The starting design is an antibody Fv that sits against an AraC family transcriptional regulator from Clostridia, touching it with loops from both chains.

Target: MKNQKHTVRKVIDYIEEHLEEELNLEQIAEHAGYSRFHLNRIFMDETGGTIHKYVQERRLTMAAEKLVDTDMDITQIAYDVGYQSQQAFSLAFKQVYLCPPGAYRKRGIYQPAKKRIQMHQASCFTVYGVCDRMGGIAA

Starting design: VH: QVQLVQSGAEVKKPGSSVKVSCKASGYTFTDYVMSWVRQAPGQGLEWIGGIDPENGKTNYNAKFQGRVTITVDKSTTTAYMELSSLRSEDTAVYFCARRPLLGPPNAMDVWGQGTTVTVSS VL: DIQMTQSPSSLSASVGDRVTITCKASQSIYLVLAWYQQKPGKAPKFLIYAASKLQSGVPDRFSGSGSGTDFTLTISSLQPEDFATYFCQQGWLYPLTFGQGTKLEIK

Folding the sequences together gives this model.
Amino acid sequence: MKNQKHTVRKVIDYIEEHLEEELNLEQIAEHAGYSRFHLNRIFMDETGGTIHKYVQERRLTMAAEKLVDTDMDITQIAYDVGYQSQQAFSLAFKQVYLCPPGAYRKRGIYQPAKKRIQMHQASCFTVYGVCDRMGGIAA
Amino acid sequence: QVQLVQSGAEVKKPGSSVKVSCKASGYTFTDYVMSWVRQAPGQGLEWIGGIDPENGKTNYNAKFQGRVTITVDKSTTTAYMELSSLRSEDTAVYFCARRPLLGPPNAMDVWGQGTTVTVSS
Amino acid sequence: DIQMTQSPSSLSASVGDRVTITCKASQSIYLVLAWYQQKPGKAPKFLIYAASKLQSGVPDRFSGSGSGTDFTLTISSLQPEDFATYFCQQGWLYPLTFGQGTKLEIK
């Protein structure tokens, strides 16, 4: 339980540092002592989604910010966030944001599709405002 | 189980203020925008505004700008909506509703039970 | 502001009927439309997002369609528990706006 959360935190940190670069998830899995499949299972258990989906949604979120906050060419934004073409980027963007990138830019209101996942040292699920940092044992 | 529980009914005089609370549970509070929507008797739904609990950023309907303040307390996972300079047309049921950031934006998937605010002279 | 216009404002139907409610936006909202069901004295219940995607736990007799400015909610075989008022809501621009509602009465 604690080891899974620690592993997932490290994976998230690595992903966030390399969102605009090549991501080598095979090396992360090998270093952690897991297959890619097993690491994806652990990630799903802790976060509710796959590593691939997390990376995709995080990249689209970065793209959405660039669309609103800058005048960067949409083609350049697509490449900067790891897509191989503007067409692939636009299709993925539409699936998540429900509009073309150009329309999103004209709207001028940035909203993240996916925030960076925060992994606390202990699970912090709030029931009536109580956060338990000791993994379910009351303080 | 995701739940939004609101404070009880209020009876107010014109010119006063009301502060409605919305206690969230069963989910990661900072992953959702908390929105406020009202419904006057026999009328439709009107969006008041919302707040991102992580950074405190608010968006208000211009109709209420200057009279409404939306806040959160992350330690208690509670959102608040305060409406000032009350008038009889502010009589309505006030709902809190969360709006997921994950997936399609701006749809409100879980609603509080509503708080009736009556403004009468 | 984006105006959302629903029609009809009310209708009566029998159990088993197919019911269609329409919603028109005053400008394109792309696919950023949700549908809600509200029973008297209750909070709205989320039914459909992204114009056509059913929320978890919503019966498959509900469906949504449309894009741009014209949207439709369909109940394929009306059940007694479907008596309610239905609202569309655009999420494209602030302020978020709702249709005026369609009251569905069951005979």

Nothing here has been assayed: every structure and every effect on binding is a model's prediction. Binder residues carry H: for heavy or L: for light, target residues have no prefix, and numbering is sequential along each chain.

H:D52 and H:E54 form salt bridges with K115, and H:N106 hydrogen-bonds to Q111. L:L31, L:V32, L:A50 and H:P104 gather around L98. Nearby, L:Y30 covers C99, P100 and A103, L:W92 lies against C99, A103 and R107, and L:Y94 meets I109.

Does H:D52Q/H:R99N/L:Y30M/L:G91E reduce affinity for the target?

Prediction: Yes, affinity seems to fall sharply. The variant cannot be placed reliably, so its contacts are unknown. It gives up a charge paired with K115 and the ring over P100, either of which could matter.

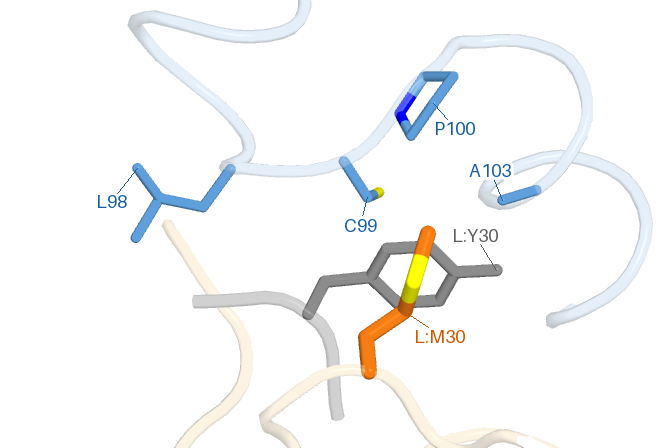
L:Y30M beside L98, C99, P100 and A103, with the old side chain gray, the new one orange and target residues blue. These views use one predicted model apiece and draw its polar contacts as dashes; a bond that most other predictions lack is treated as absent in the text.

Does H:T28I/H:E54D/H:L101P/L:V32L make the association less stable?

Prediction: No, it becomes more stable, making this the best design so far. The binder shifts. H:D54 touches K115 without the former salt bridge, H:P101 leaves K115 and grazes A113, and L:L32 stays against L98. Contacts are mostly lost, so they do not explain the gain.

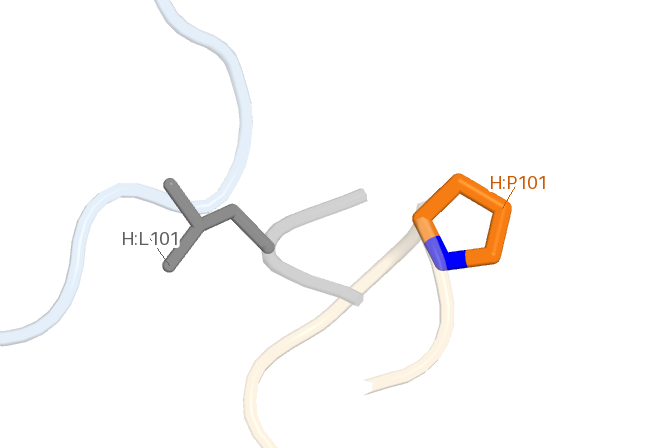
H:L101P, with the old binder laid onto the new pose.

Does binding get worse or better with H:G103P/L:I29V?

Prediction: Most likely neither, and the variant is set aside. In CDR-H3, glycine brushes V96 and A113, while proline brushes V96 and L98. L:29 has no lasting contact either way. H:L102 gains A113 as H:P104 loses Y97, perhaps an even trade.

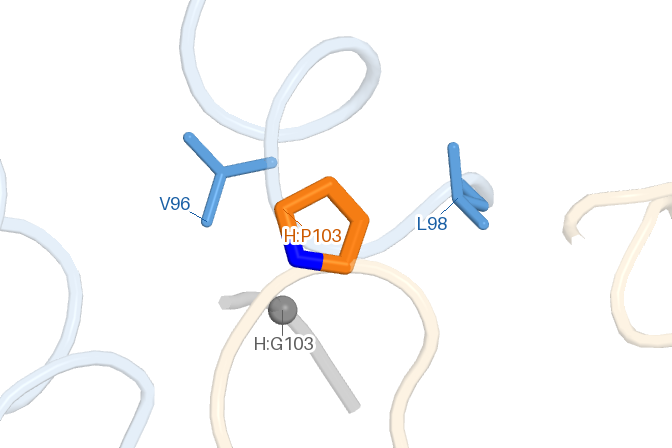
H:G103P beside V96 and L98.

Would H:F29L/H:D52W/H:D54W/H:L102K lose grip on the target?

Prediction: Yes, its grip would loosen greatly, and no dependable pose emerges. Bulky, neutral tryptophans replace both CDR-H2 aspartates beside the positively charged K115. That is a plausible cause, though the other replacements may contribute.

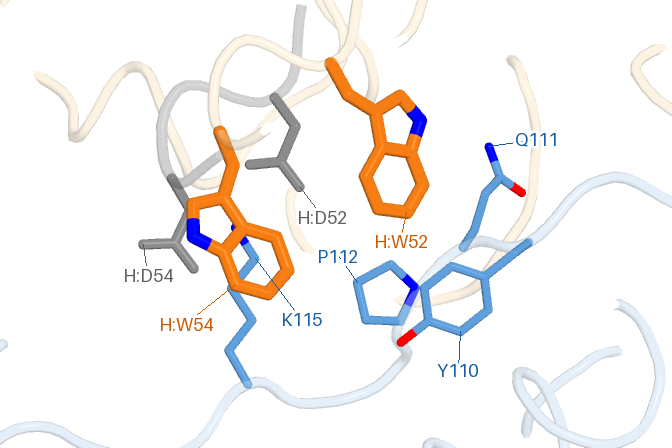
H:D52W/H:D54W with Y110, Q111, P112 and K115.

Is H:G103L/L:Y30L worth synthesizing for tighter binding?

Prediction: No, it probably binds far worse. Its position on the target is uncertain. Leucine lacks the flat ring that L:Y30 spreads over C99, P100 and A103, and at H:103 it adds bulk near V96. The two effects cannot be separated here.

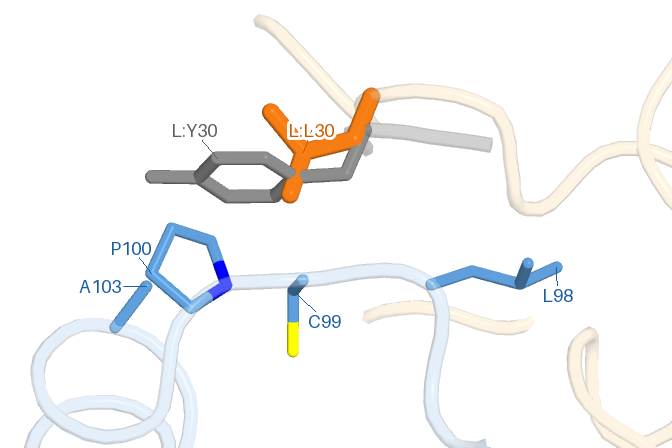
L:Y30L with L98, C99, P100 and A103.

Does H:G103P/L:L32W reduce affinity?

Prediction: No, affinity seems to increase, and this becomes the best design so far. Leucine at L:32, in CDR-L1, reaches only L98. In a shifted pose, tryptophan also reaches Y104 and R107 and hydrogen-bonds to the backbone of Y97. Its broad ring and hydrogen-bond donor probably drive the gain, since the earlier variant containing H:G103P changes little, although the two may cooperate.

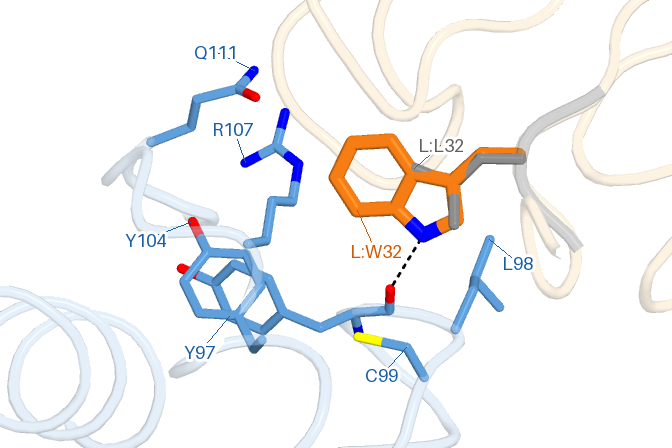
L:L32W among Y97, L98, C99, Y104, R107 and Q111.

Does L:I29V alone destabilize the association?

Prediction: No, stability is about the same, and isoleucine stays. Neither side chain holds a contact with the target, and H:P105 slips off L98 at no apparent cost.

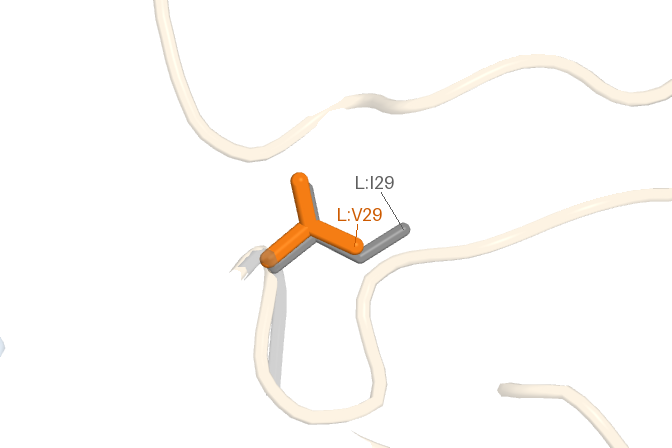
A close-up of L:I29V.

Is binding worse or better with H:P103I/H:N106P/L:W92P/L:Y94F?

Prediction: Much worse, most likely. No trustworthy complex is found. Proline can reproduce neither the H:N106 side chain that bonds to Q111 nor the wide L:W92 surface against C99, A103 and R107. It may also distort both CDR3 loops.

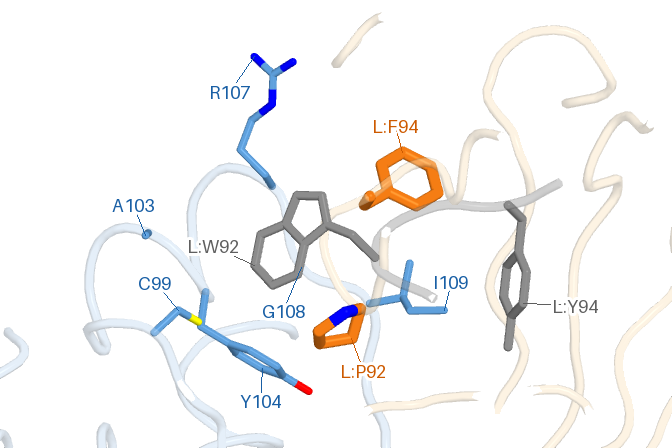
L:W92P/L:Y94F with C99, A103, Y104, R107, G108 and I109.

If H:I28W/H:L102I/L:Y30V/L:W92E were made, would it lose grip?

Prediction: Yes, its grip would loosen severely, leaving the new contacts unresolved. Both rings covering C99 and A103 disappear, one for a small side chain and one for a charge. This probably uncovers a nonpolar patch, although reshaping H:L102 against Y97 and A113 could also hurt.

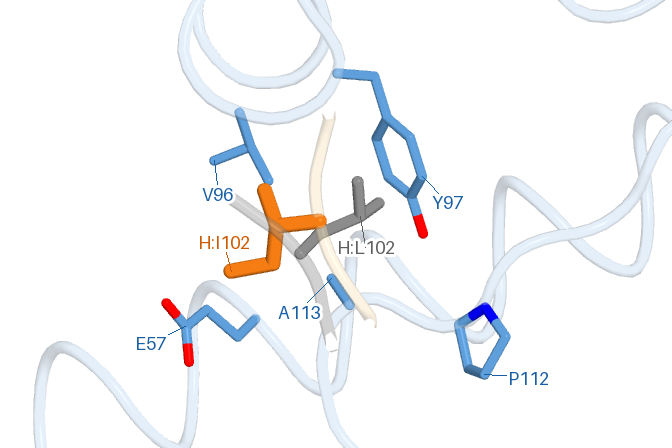
H:L102I near E57, V96, Y97, P112 and A113.

Is H:D54Q worth making if the goal is tighter binding?

Prediction: Probably not; binding looks unchanged, so aspartate stays. In the best design so far, H:D54 forms a salt bridge with K115, and glutamine substitutes a hydrogen bond. A neutral polar partner seems sufficient, perhaps because H:D52 still supplies a charge.

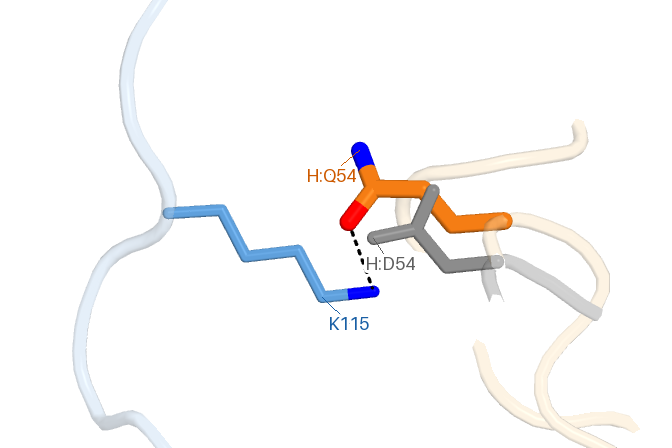
H:D54Q beside K115.

Does L:Y30M/L:Y94T lower affinity?

Prediction: Yes, affinity seems to drop steeply. Methionine only skims the C99, P100 and A103 patch, and threonine hardly reaches I109. The binder shifts, and L:W32 loses L98. Smaller, nonaromatic side chains apparently cover this surface poorly, though neither replacement is isolated.

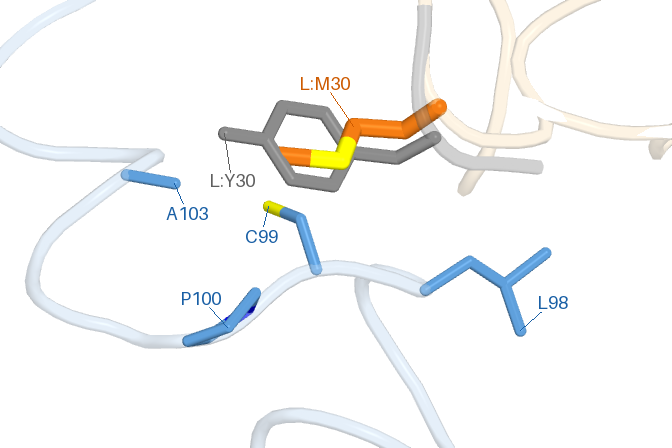
L:Y30M near L98, C99, P100 and A103.

Does H:T30F/L:L31M make the complex less stable?

Prediction: No, stability is about the same, and neither replacement is kept. H:30 exchanges a backbone hydrogen bond to K115 for contact with M134 and G135, while methionine takes over leucine's place against L98. Both positions seem to allow some variation.

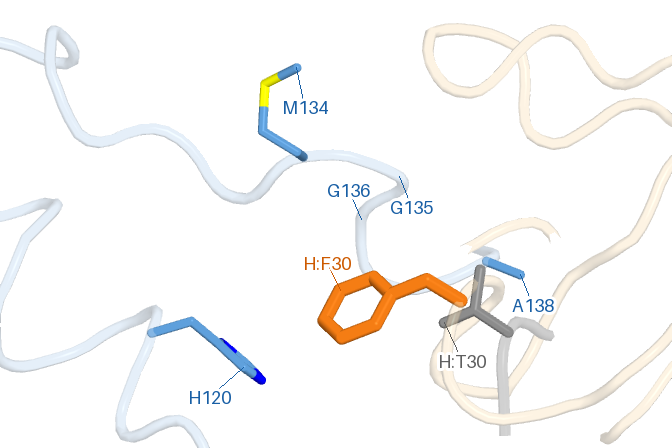
H:T30F with the target's H120, M134, G135, G136 and A138.

Does H:F29V make binding worse or better?

Prediction: Most likely neither, so phenylalanine remains. It lightly touches A138 and A139, whereas valine rests against A139 and forms a backbone-to-backbone hydrogen bond with I137. These contacts may be worth little because they lie at the target's very end, which could be mobile.

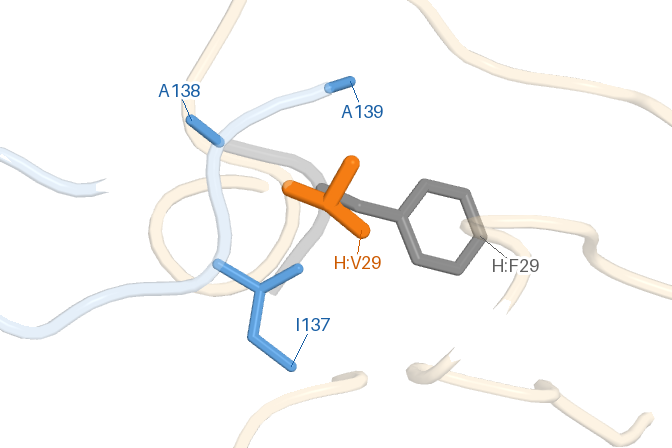
H:F29V beside I137, A138 and A139.

Would H:P105S loosen the binder's grip?

Prediction: No, its grip would tighten, giving a new best design so far. Serine has less contact with L98 than proline does, but its CDR-H3 neighbors rearrange. H:P103 settles against L98, and H:P104 meets Y97 and gains a backbone hydrogen bond to Q111, while H:L102 leaves Y97. Releasing proline's backbone constraint plausibly lets the loop fit better.

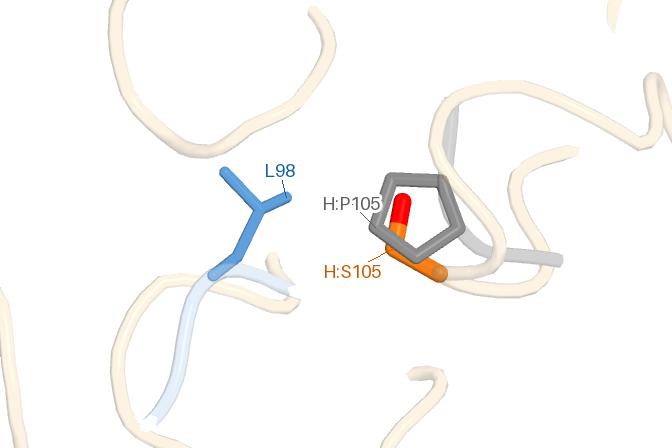
H:P105S beside L98.

Is L:Y30M/L:W92Q worth synthesizing for a stronger hold?

Prediction: No, it probably binds much worse. Methionine makes only glancing contact with C99 and A103. Glutamine abandons both and loses the backbone hydrogen bond to R107. The pose shifts, and L:W32 loses its bond to Y97, suggesting that the two original rings help position the wider interface.

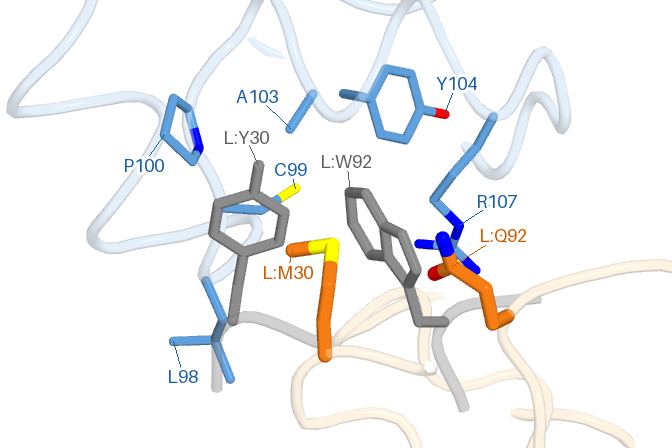
L:Y30M/L:W92Q with L98, C99, P100, A103, Y104 and R107.

Does H:I28T/H:D54E reduce affinity?

Prediction: No, affinity seems steady, and the best design so far stands. Both replacements restore starting residues. Threonine gives up isoleucine's contact with I137, while glutamate keeps the salt bridge to K115. Either acid appears adequate, and the target's tail again seems to matter little.

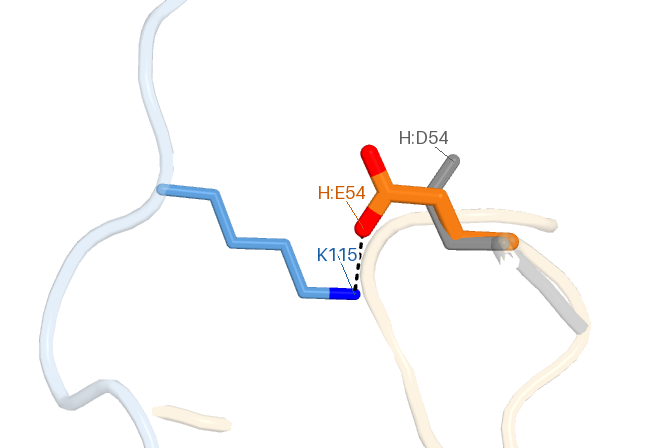
H:D54E beside K115.

Does H:Y27A/H:N106S make the association less stable?

Prediction: Yes, it becomes less stable, and the variant is dropped. H:27 has no persistent target contact before or after, and serine, like asparagine, hydrogen-bonds to Q111. L:W32 loses its packing against Y97, hinting at an indirect effect, but the local contacts do not explain the decline.

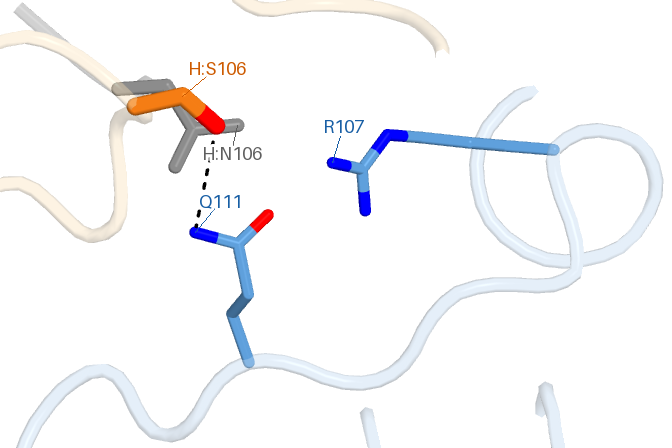
H:N106S near R107 and Q111.

The best design overall carries H:T28I/H:E54D/H:L101P/H:G103P/H:P105S/L:V32W and is predicted to bind far better than the start.

Final design: VH: QVQLVQSGAEVKKPGSSVKVSCKASGYIFTDYVMSWVRQAPGQGLEWIGGIDPDNGKTNYNAKFQGRVTITVDKSTTTAYMELSSLRSEDTAVYFCARRPPLPPSNAMDVWGQGTTVTVSS VL: DIQMTQSPSSLSASVGDRVTITCKASQSIYLWLAWYQQKPGKAPKFLIYAASKLQSGVPDRFSGSGSGTDFTLTISSLQPEDFATYFCQQGWLYPLTFGQGTKLEIK

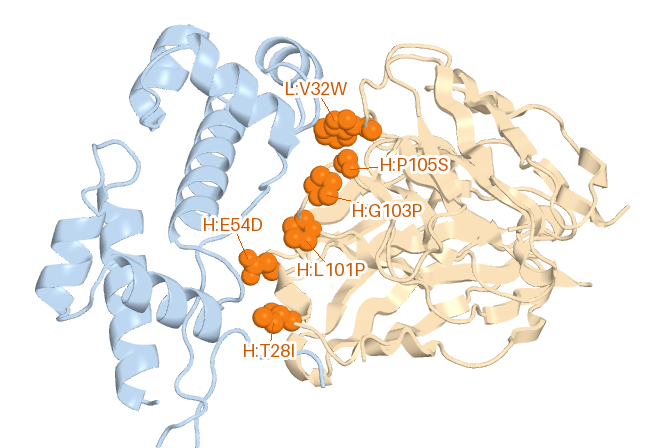
The whole final complex, with the target pale blue, the binder pale orange and side chains that differ from the start as orange spheres.

What, then, does this target want from a binder? The predictions favor broad aromatic side chains on the light chain: tryptophan at L:32 against Y97, L98, Y104 and R107, with L:Y30 and L:W92 over C99 and A103, and probably L:Y94 on I109. On the heavy chain, they favor keeping an acid at H:52 for K115, an acid or glutamine at H:54, and a hydrogen-bonding partner for Q111 at H:106. CDR-H3 fares best with prolines at H:103 and H:104 against L98 and Y97, followed by serine at H:105.

Extra contact with the target's tail brings little predicted benefit. Above all, the predictions argue against giving up the rings at L:30 and L:92 or the charge at H:52: every variant that does so fares far worse, although each also carries other replacements.